Student: The target is the ATP-dependent Clp protease ATP-binding subunit clpX, from Mesangiospermae.

Its sequence is: MESSTFHSFNLLKFRINPIKSANYNTRRLLKVCSEASKPNIIADTSQAQKTYSIEFKTLEGCKLGIWRYPIFEYNAKGGSGNGNGRETNGGIDADFDVKNLYIPSLNGQTTRFLGLPLPPFLKIDIVPEILQGNIDKGTGKVDLRFKSRFWFSVGSIYKAPPLLVETVLTSEESTGTIRSGVGERMNTGGKCKLVGVAVVNPINDAFMNTFLRLPTECIAYLNAVISISQANC

The starting minibinder is: EEEKKREEIIKLKRFLAFLSMLRAYLKLLIRRVRRRKRRRGRGSEELEEIERYLLEILEPVEEFMEKEKREIREAQ

Predicted structure:
């Protein structure tokens, strides 16, 4: 009955592209300021290591996809997080405090599917574990490694084990085997669109694995504002 | 024993209620897609694919519903 006949089996490309952001973890210009700080008369001393305070806010107009489901419309307005940044030759290395990083749940108030809100009491809570990467203030390019647990539940009557999502939220292109998308770099106000494709592996829940067709790909288009201010003087 | 059996039956019935709600939701979505197909004409390949995948999503929901109904019967 549940024949995995070939109707969904074939033809779609299952290629894992090398992740390009892995090449960004190289040579940090780590300079040890040995000795007392020099006077500010020389501009080079003021450039020894700039640090930044970074604010990340999520907006409405986001989109989410999984497998071949139609795209979900997701309003992430009200999401927020704070992080620190350090100047490098390649821009700003950012590291966000995930314990205080809030991303609104997917539910009937935030999320629509084919024009309908999600069913009552159904929600997906997003619990971030990593948000860190590089922000090029000059070009507006953003690459943020994101790792998170997604908890699907329906009131008190059903809760699945977490779905694990790991991707690079990028202002550029994110490409998987069945999903791909293009982001938008930060404008002068810090507004950007970040896209990330991730593979979601099966979990210990037979219904969820079948219902979501795990393992599969998911994709997120996240509208955000990134605000950067210099922290050290 | 008997108390753990009763608690398990309650959990199965709650999960069945969830599946029933999800089935109704998916059927409503399929009806809406079919209505959109009529408004846009038969040439919309995107809507045809959406309908097909919604039907594929509905199938396991109905299969799990029958499985849960059988388990409840056997546990009583």
């Amino acid at each position: 009955m549940e024949s995995s006949t070939f109707h969904s089996f074939n033809l779609l490309k299952f290629r894992i592209n090398p992740i390009k952001s892995a090449n960004y973890n190289t040579r940090r210009l780590l300079k040890v300021c040995s000795e007392a700080s020099k006077p500010n008369i020389i501009a080079d001393t003021s450039q020894a290591q700039k640090t930044y305070s970074i604010e990340f806010k999520t907006l409405e107009g986001c989109k989410l996809g999984i497998w071949r489901y139609p795209i979900f419309e997701y309003n992430a307005k009200g999401g927020s997080g704070n992080g620190n940044g350090r100047e490098t030759n390649g821009g700003i290395d950012a590291d966000f405090d995930v314990k205080n990083l809030y991303i609104p749940s997917l539910n009937g108030q935030t999320t629509r599917f084919l024009g309908l809100p999600l069913p009552p009491f159904l929600k997906i809570d997003i619990v971030p574990e990593i948000l860190q990467g590089n922000i090029d203030k000059g070009t507006g390019k953003v690459d943020l490694r994101f790792k998170s647990r997604f908890w699907f539940s329906v009131g008190s009557i059903y809760k699945a084990p977490p779905l694990l999502v790991e991707t690079v939220l990028t202002s550029e292109e994110s490409t998987g085997t069945i999903r791909s998308g293009v982001g938008e770099r930060m404008n002068t106000g810090g507004k950007c669109k970040l896209v990330g494709v991730a593979v979601v592996n099966p979990i210990n829940d037979a219904f969820m694995n079948t219902f979501l067709r795990l393992p599969t790909e998911c994709i997120a288009y996240l509208n955000a504002v990134i605000s950067i201010s210099q922290a050290n003087c | 024993e008997e108390e753990k059996k009763r608690e398990e039956i309650i959990k199965l019935k709650r999960f069945l209620a969830f599946l029933s709600m999800l089935r109704a939701y998916l059927k409503l979505l399929i009806r809406r897609v079919r209505r959109r197909k009529r408004r846009r004409g038969r040439g919309s390949e995107e809507l045809e694919e959406i309908e097909r995948y919604l039907l594929e999503i509905l199938e396991p929901v109905e299969e799990f519903m029958e499985k849960e109904k059988r388990e409840i019967r056997e546990a009583q």

Structures and outcomes here all come from computed predictions, with nothing measured.

The first candidate carries the binder mutation L22W. L22, in helix 1, rests against the target's F211. What happens?

Tutor: Predicted affinity decreases sharply, and no reliable binding arrangement emerges. Tryptophan is probably too bulky for this spot.

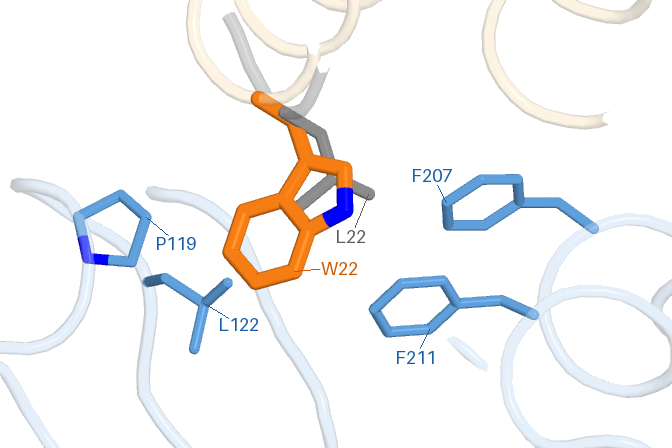
L22W near target F207 and F211, with the old side chain gray, the new one orange and target residues blue. Throughout, dashed lines are the polar contacts of just the one model drawn; the description keeps to bonds found in a majority of the models.

Student: What about L22T, putting a smaller residue against the target's F211?

Tutor: It is predicted to be very damaging too. Threonine still reaches F211, but being short and polar, it likely covers the ring poorly.

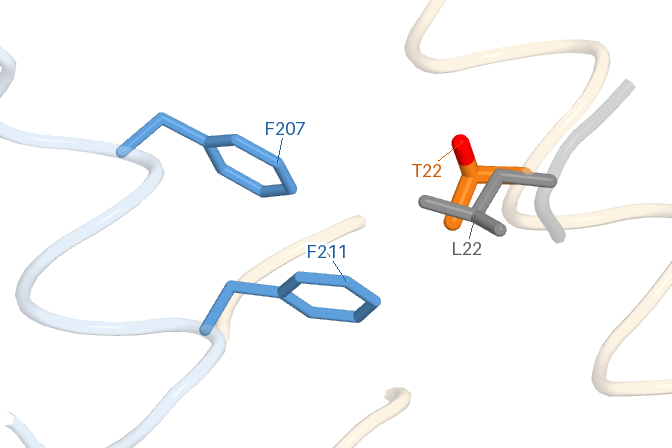
L22T beside target F207 and F211.

Student: In helix 2, E56 touches the target's W67 and makes a backbone hydrogen bond with its R213. How does E56D fare?

Tutor: Predicted affinity decreases. The hydrogen bond survives but the W67 contact goes, plausibly because aspartate is one carbon shorter.

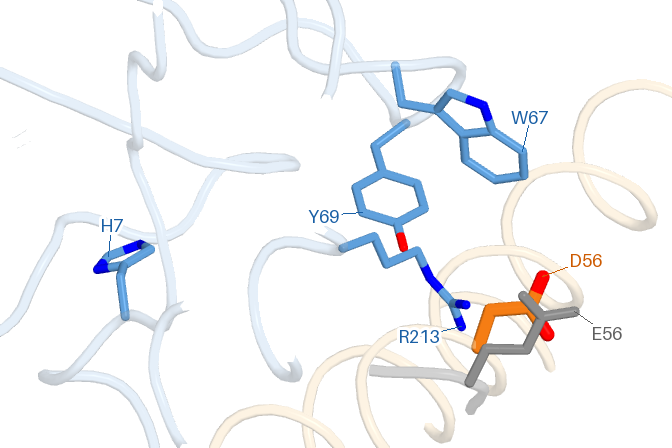
E56D with target W67, Y69 and R213.

Student: L29 lies against the target's F113, L114 and L116. What does L29Y do?

Tutor: Predicted affinity decreases greatly. Tyrosine keeps those partners, but binder Y25 and L28 lose L116, and Y25 stops packing against target P117. The larger ring may crowd its neighbours away.

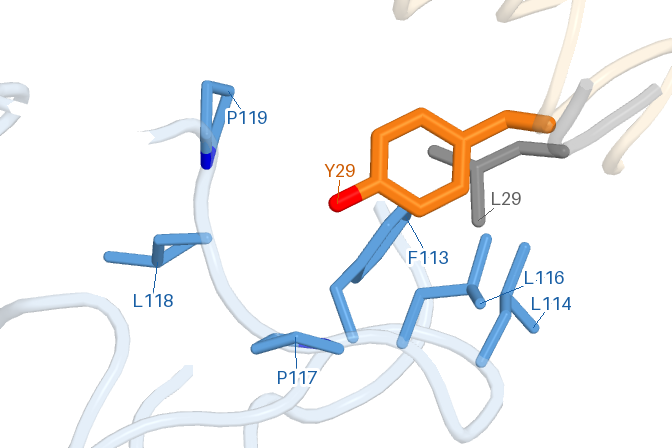
L29Y among target F113, L114, L116 and P117.

Student: And L28A? That leucine touches only the target's L116.

Tutor: The mutation is predicted to be damaging. Alanine makes no lasting contact, suggesting that even this small hydrophobic patch contributes.

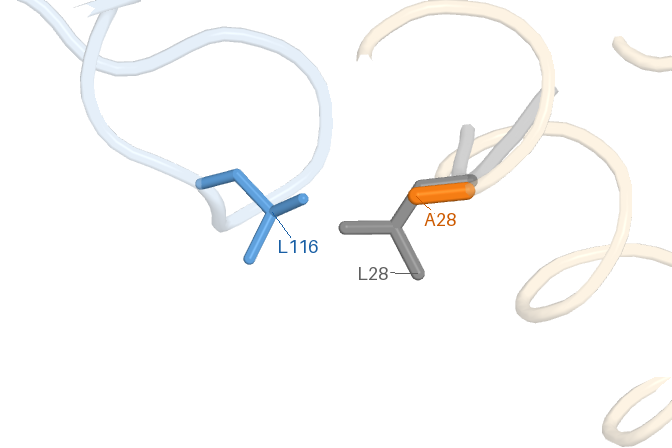
L28A next to target L116.

Student: F18 sits against the target's V154 and F207. Does F18Y matter?

Tutor: It brings a large decrease in predicted affinity. The binder shifts, and tyrosine keeps V154, loses F207 and hydrogen-bonds to the backbone of target P120. The new bond apparently cannot repay the disturbed packing.

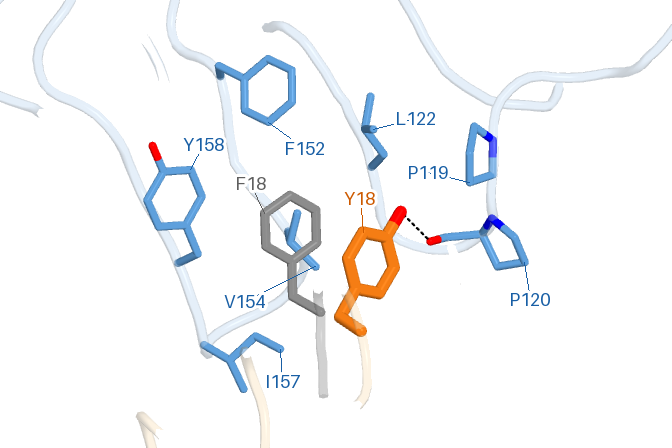
F18Y with target P120, F152 and V154.

Student: The next candidate combines Y53N, I57V and E63D. Y53 touches the target's W67 and R68, I57 meets its Y69 and F211, and E63 has no consistent partner.

Tutor: Together they are predicted to be tolerated, without a gain. N53 touches W67 and hydrogen-bonds to the R68 backbone, V57 keeps its partners and adds W67, and D63 stays free. Binder L54 loses target L114, so gains and losses may cancel. The starting design remains the template, the best so far.

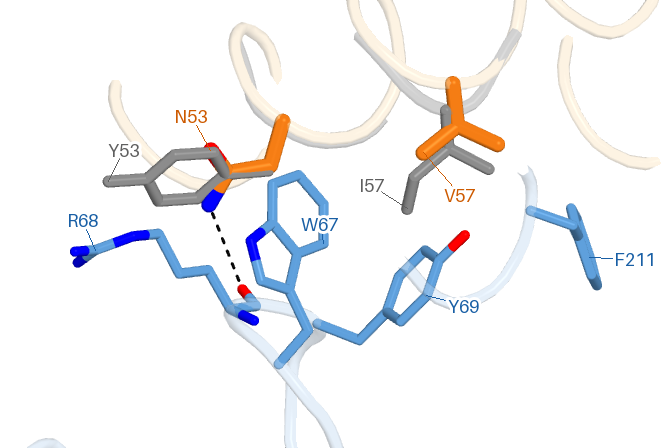
I57V and Y53N with target W67, R68, Y69 and F211.

Student: What about I57K alone, at that contact with the target's Y69 and F211?

Tutor: Predicted affinity increases, and this candidate becomes the template. Lysine still lies against both rings and adds hydrogen bonds to Y69 and the F211 backbone. Its carbon chain probably replaces isoleucine's packing while its amine reaches polar partners. Binder F18 also gains target I157, and M21 gains V154, though L54 loses F113.

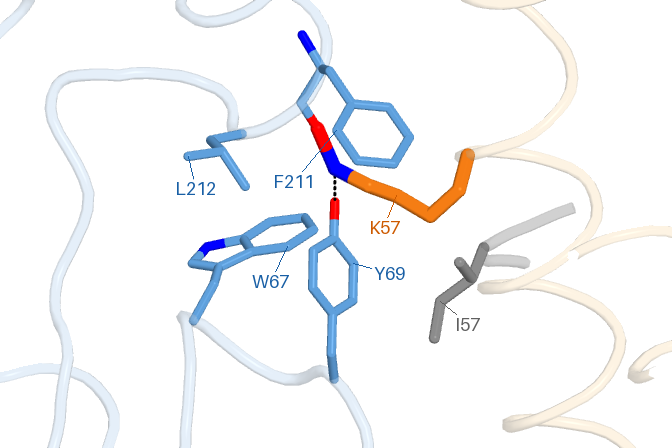
I57K with target W67, Y69 and F211.

Student: In this template, F18 contacts the target's F152, V154, I157, Y158 and F207. How does F18Y do here?

Tutor: Again it is predicted to be severely damaging. Of those partners only V154 remains, which suggests that this hydrophobic pocket accommodates a hydroxyl badly.

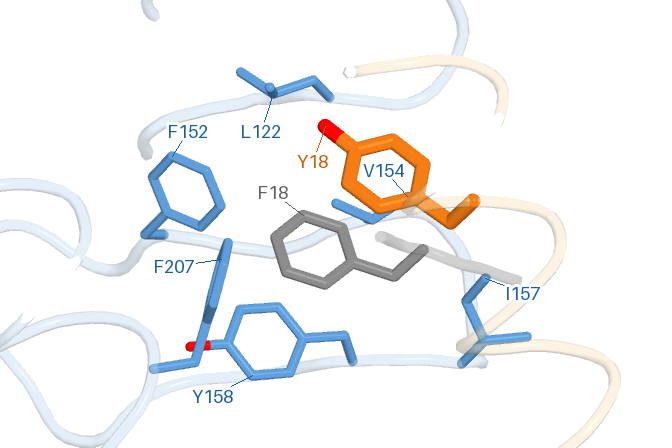
F18Y among target F152, V154, I157, Y158 and F207.

Student: Y25 lies along the target's P117, L118 and P119 and hydrogen-bonds to the P117 backbone. What follows from Y25F?

Tutor: Predicted affinity decreases steeply. Phenylalanine cannot make that bond and retains only P119. The hydroxyl likely anchors the ring along this loop.

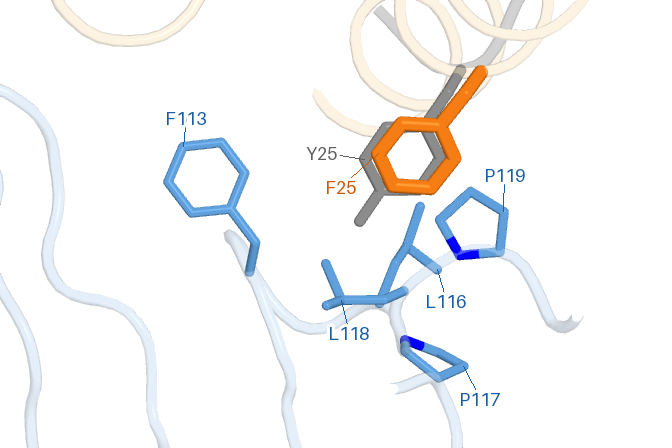
Y25F beside target P117, L118 and P119.

Student: L22 now touches the target's F207 and F211. What about L22Y?

Tutor: It is predicted to be highly damaging, and the binder cannot be placed with confidence. As with tryptophan, a large ring probably does not fit.

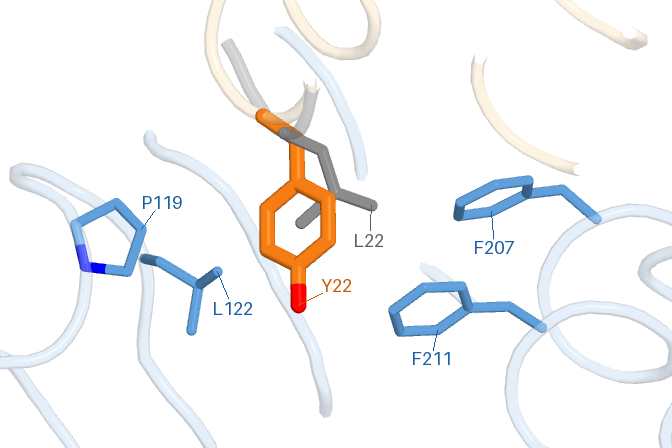
L22Y near target P119, L122, F207 and F211.

Student: Another candidate joins R14L, F18E and F64M. R14 touches target I157, F18 fills the pocket around V154, and F64 meets target A206, F207 and T210.

Tutor: Predicted affinity decreases markedly. The binder moves, L14 loses contact, E18 only grazes target F121, V154 and G155, and M64 keeps just F207. A charge at the hydrophobic pocket is a likely cause, but the three effects cannot be separated.

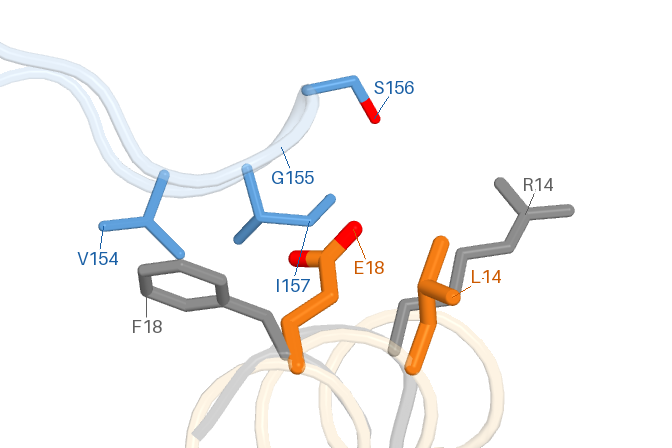
F18E and R14L near target V154, G155 and I157, with the old binder laid onto the new pose.

Student: What about Y25F, L29N and F64Y together? On the target, Y25 holds P117 through P119, L29 touches F113, L114 and L116, and F64 touches A206, F207 and T210.

Tutor: The set is predicted to be damaging. F25 touches F113 and P119, N29 keeps only L114, and Y64 only F207, so thinner packing may be responsible. Binder R32 gains a hydrogen bond to the L114 backbone, but the contacts do not settle why the loss is milder than with Y25F alone.

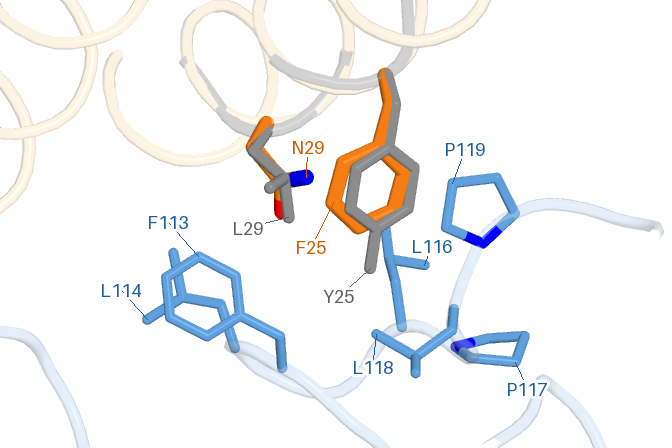
Y25F and L29N with target F113, L114, P117 and P119.

Student: And F18V, where phenylalanine spans the target's F152, V154, I157, Y158 and F207?

Tutor: Predicted affinity decreases. Valine keeps V154, I157 and Y158 but misses F152 and F207. It seems to suit the pocket's chemistry better than tyrosine while being too small to fill it.

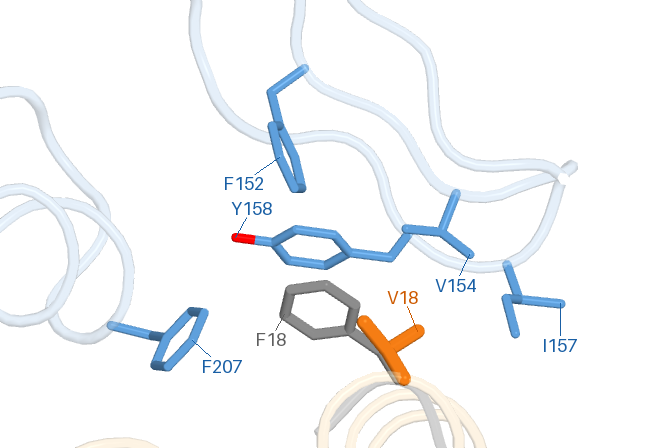
F18V among target F152, V154, I157, Y158 and F207.

Student: Next come R14K, Y53F and P60I. In the template, R14 touches the target's I157, Y53 its R68 and Y69, and P60 its F211.

Tutor: This combination is predicted to be advantageous, and all three join I57K in the template. K14 keeps I157, F53 adds target P70 and F113, and I60 meets target T210 instead of F211, while binder I50 loses P70. Broader packing at 53 could help, as could removing a proline from helix 2, but no mutation is isolated.

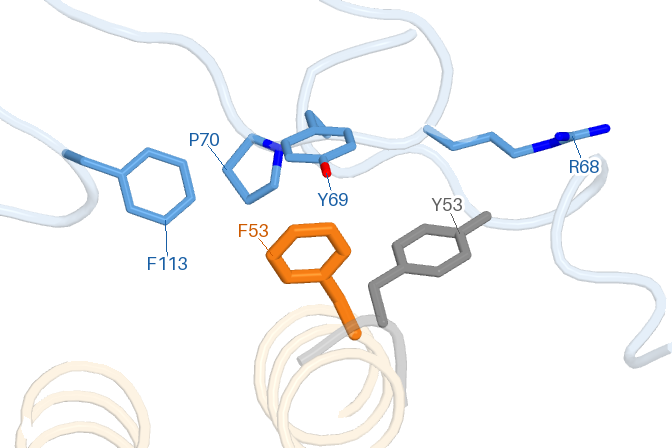
Y53F with target R68, Y69, P70 and F113.

Student: How about L29V, R42G and E48D? L29 contacts the target's F113, L114 and L116, while the other two have no regular partners.

Tutor: Predicted affinity is essentially unchanged, so the template stays. Valine keeps the same partners, G42 and D48 remain off the interface, and nearby contacts reshuffle. A smaller aliphatic residue seems acceptable at 29, at least in this company.

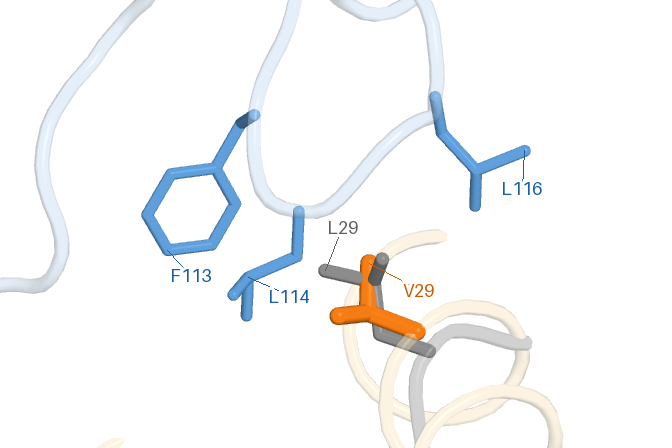
L29V against target F113, L114 and L116.

Student: What of K14L, F53P and F64L? K14 touches the target's I157, F53 its R68, Y69, P70 and F113, and F64 its A206, F207 and T210.

Tutor: They are predicted to be very damaging, leaving no trustworthy complex to inspect. Proline may disrupt helix 2, and two aromatic rings disappear, but the blame cannot be divided.

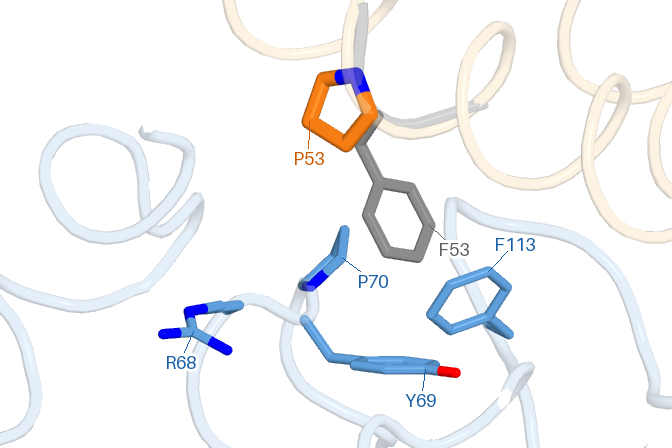
F53P near target R68, Y69, P70 and F113, with the variant laid onto the earlier design's pose.

Student: And R42G alone? R42 sits in the binder's loop, without a persistent target contact.

Tutor: It is predicted to be tolerated, with no gain, and is not kept. Glycine makes no stable contact either, probably because this position lies away from the target.

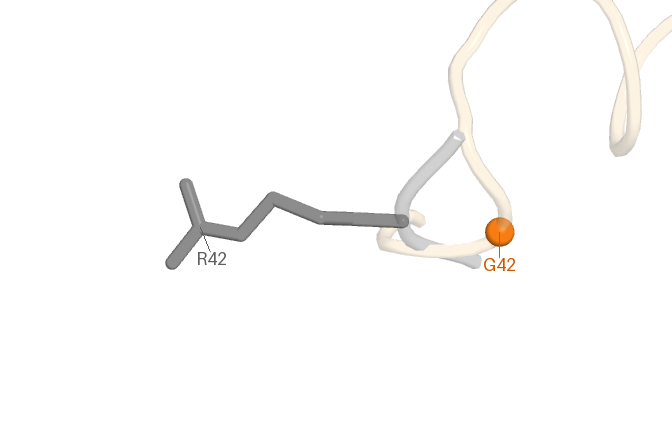
R42G, with no target residue close enough to draw.

Student: Which design is best overall?

Tutor: The template carrying R14K, Y53F, I57K and P60I. Its predicted affinity is far above that of the start, and its interface is modelled with confidence.

Its sequence is: EEEKKREEIIKLKKFLAFLSMLRAYLKLLIRRVRRRKRRRGRGSEELEEIERFLLEKLEIVEEFMEKEKREIREAQ

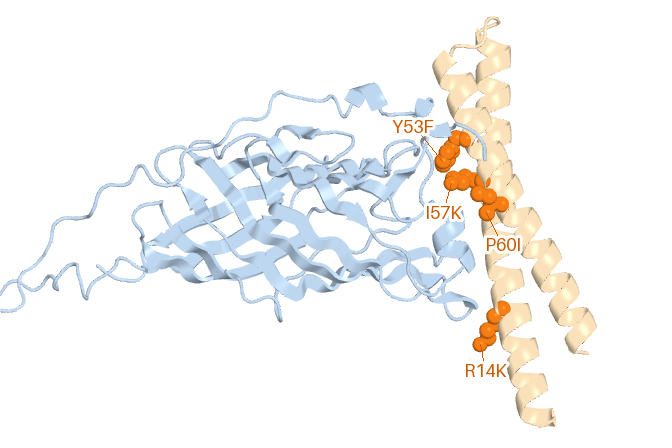
The final complex, with the target pale blue, the binder pale orange and side chains that differ from the start as orange spheres.

Student: What does this target want from a binder?

Tutor: The predictions favor a closely fitted hydrophobic face with a few well-placed hydrogen bonds. On binder helix 1, that means phenylalanine at 18 for the pocket around target V154 and F207, leucine at 22 against F207 and F211, and tyrosine at 25 to bond with the P117 backbone. Leucine at 28 and an aliphatic residue at 29 cover the target's F113, L114 and L116.

On helix 2, they favor glutamate at 56, which ends up in a salt bridge with target R213, and lysine at 57, which both packs and hydrogen-bonds at target Y69 and F211. Binder F53, I60 and F64 extend the hydrophobic face, though their support comes only from combined mutations.

The predictions argue against large rings at binder positions 22 and 29, polar groups at 18 and 22, shorter side chains at 18, 28 and 56, losing the hydroxyl at 25, and probably proline at 53.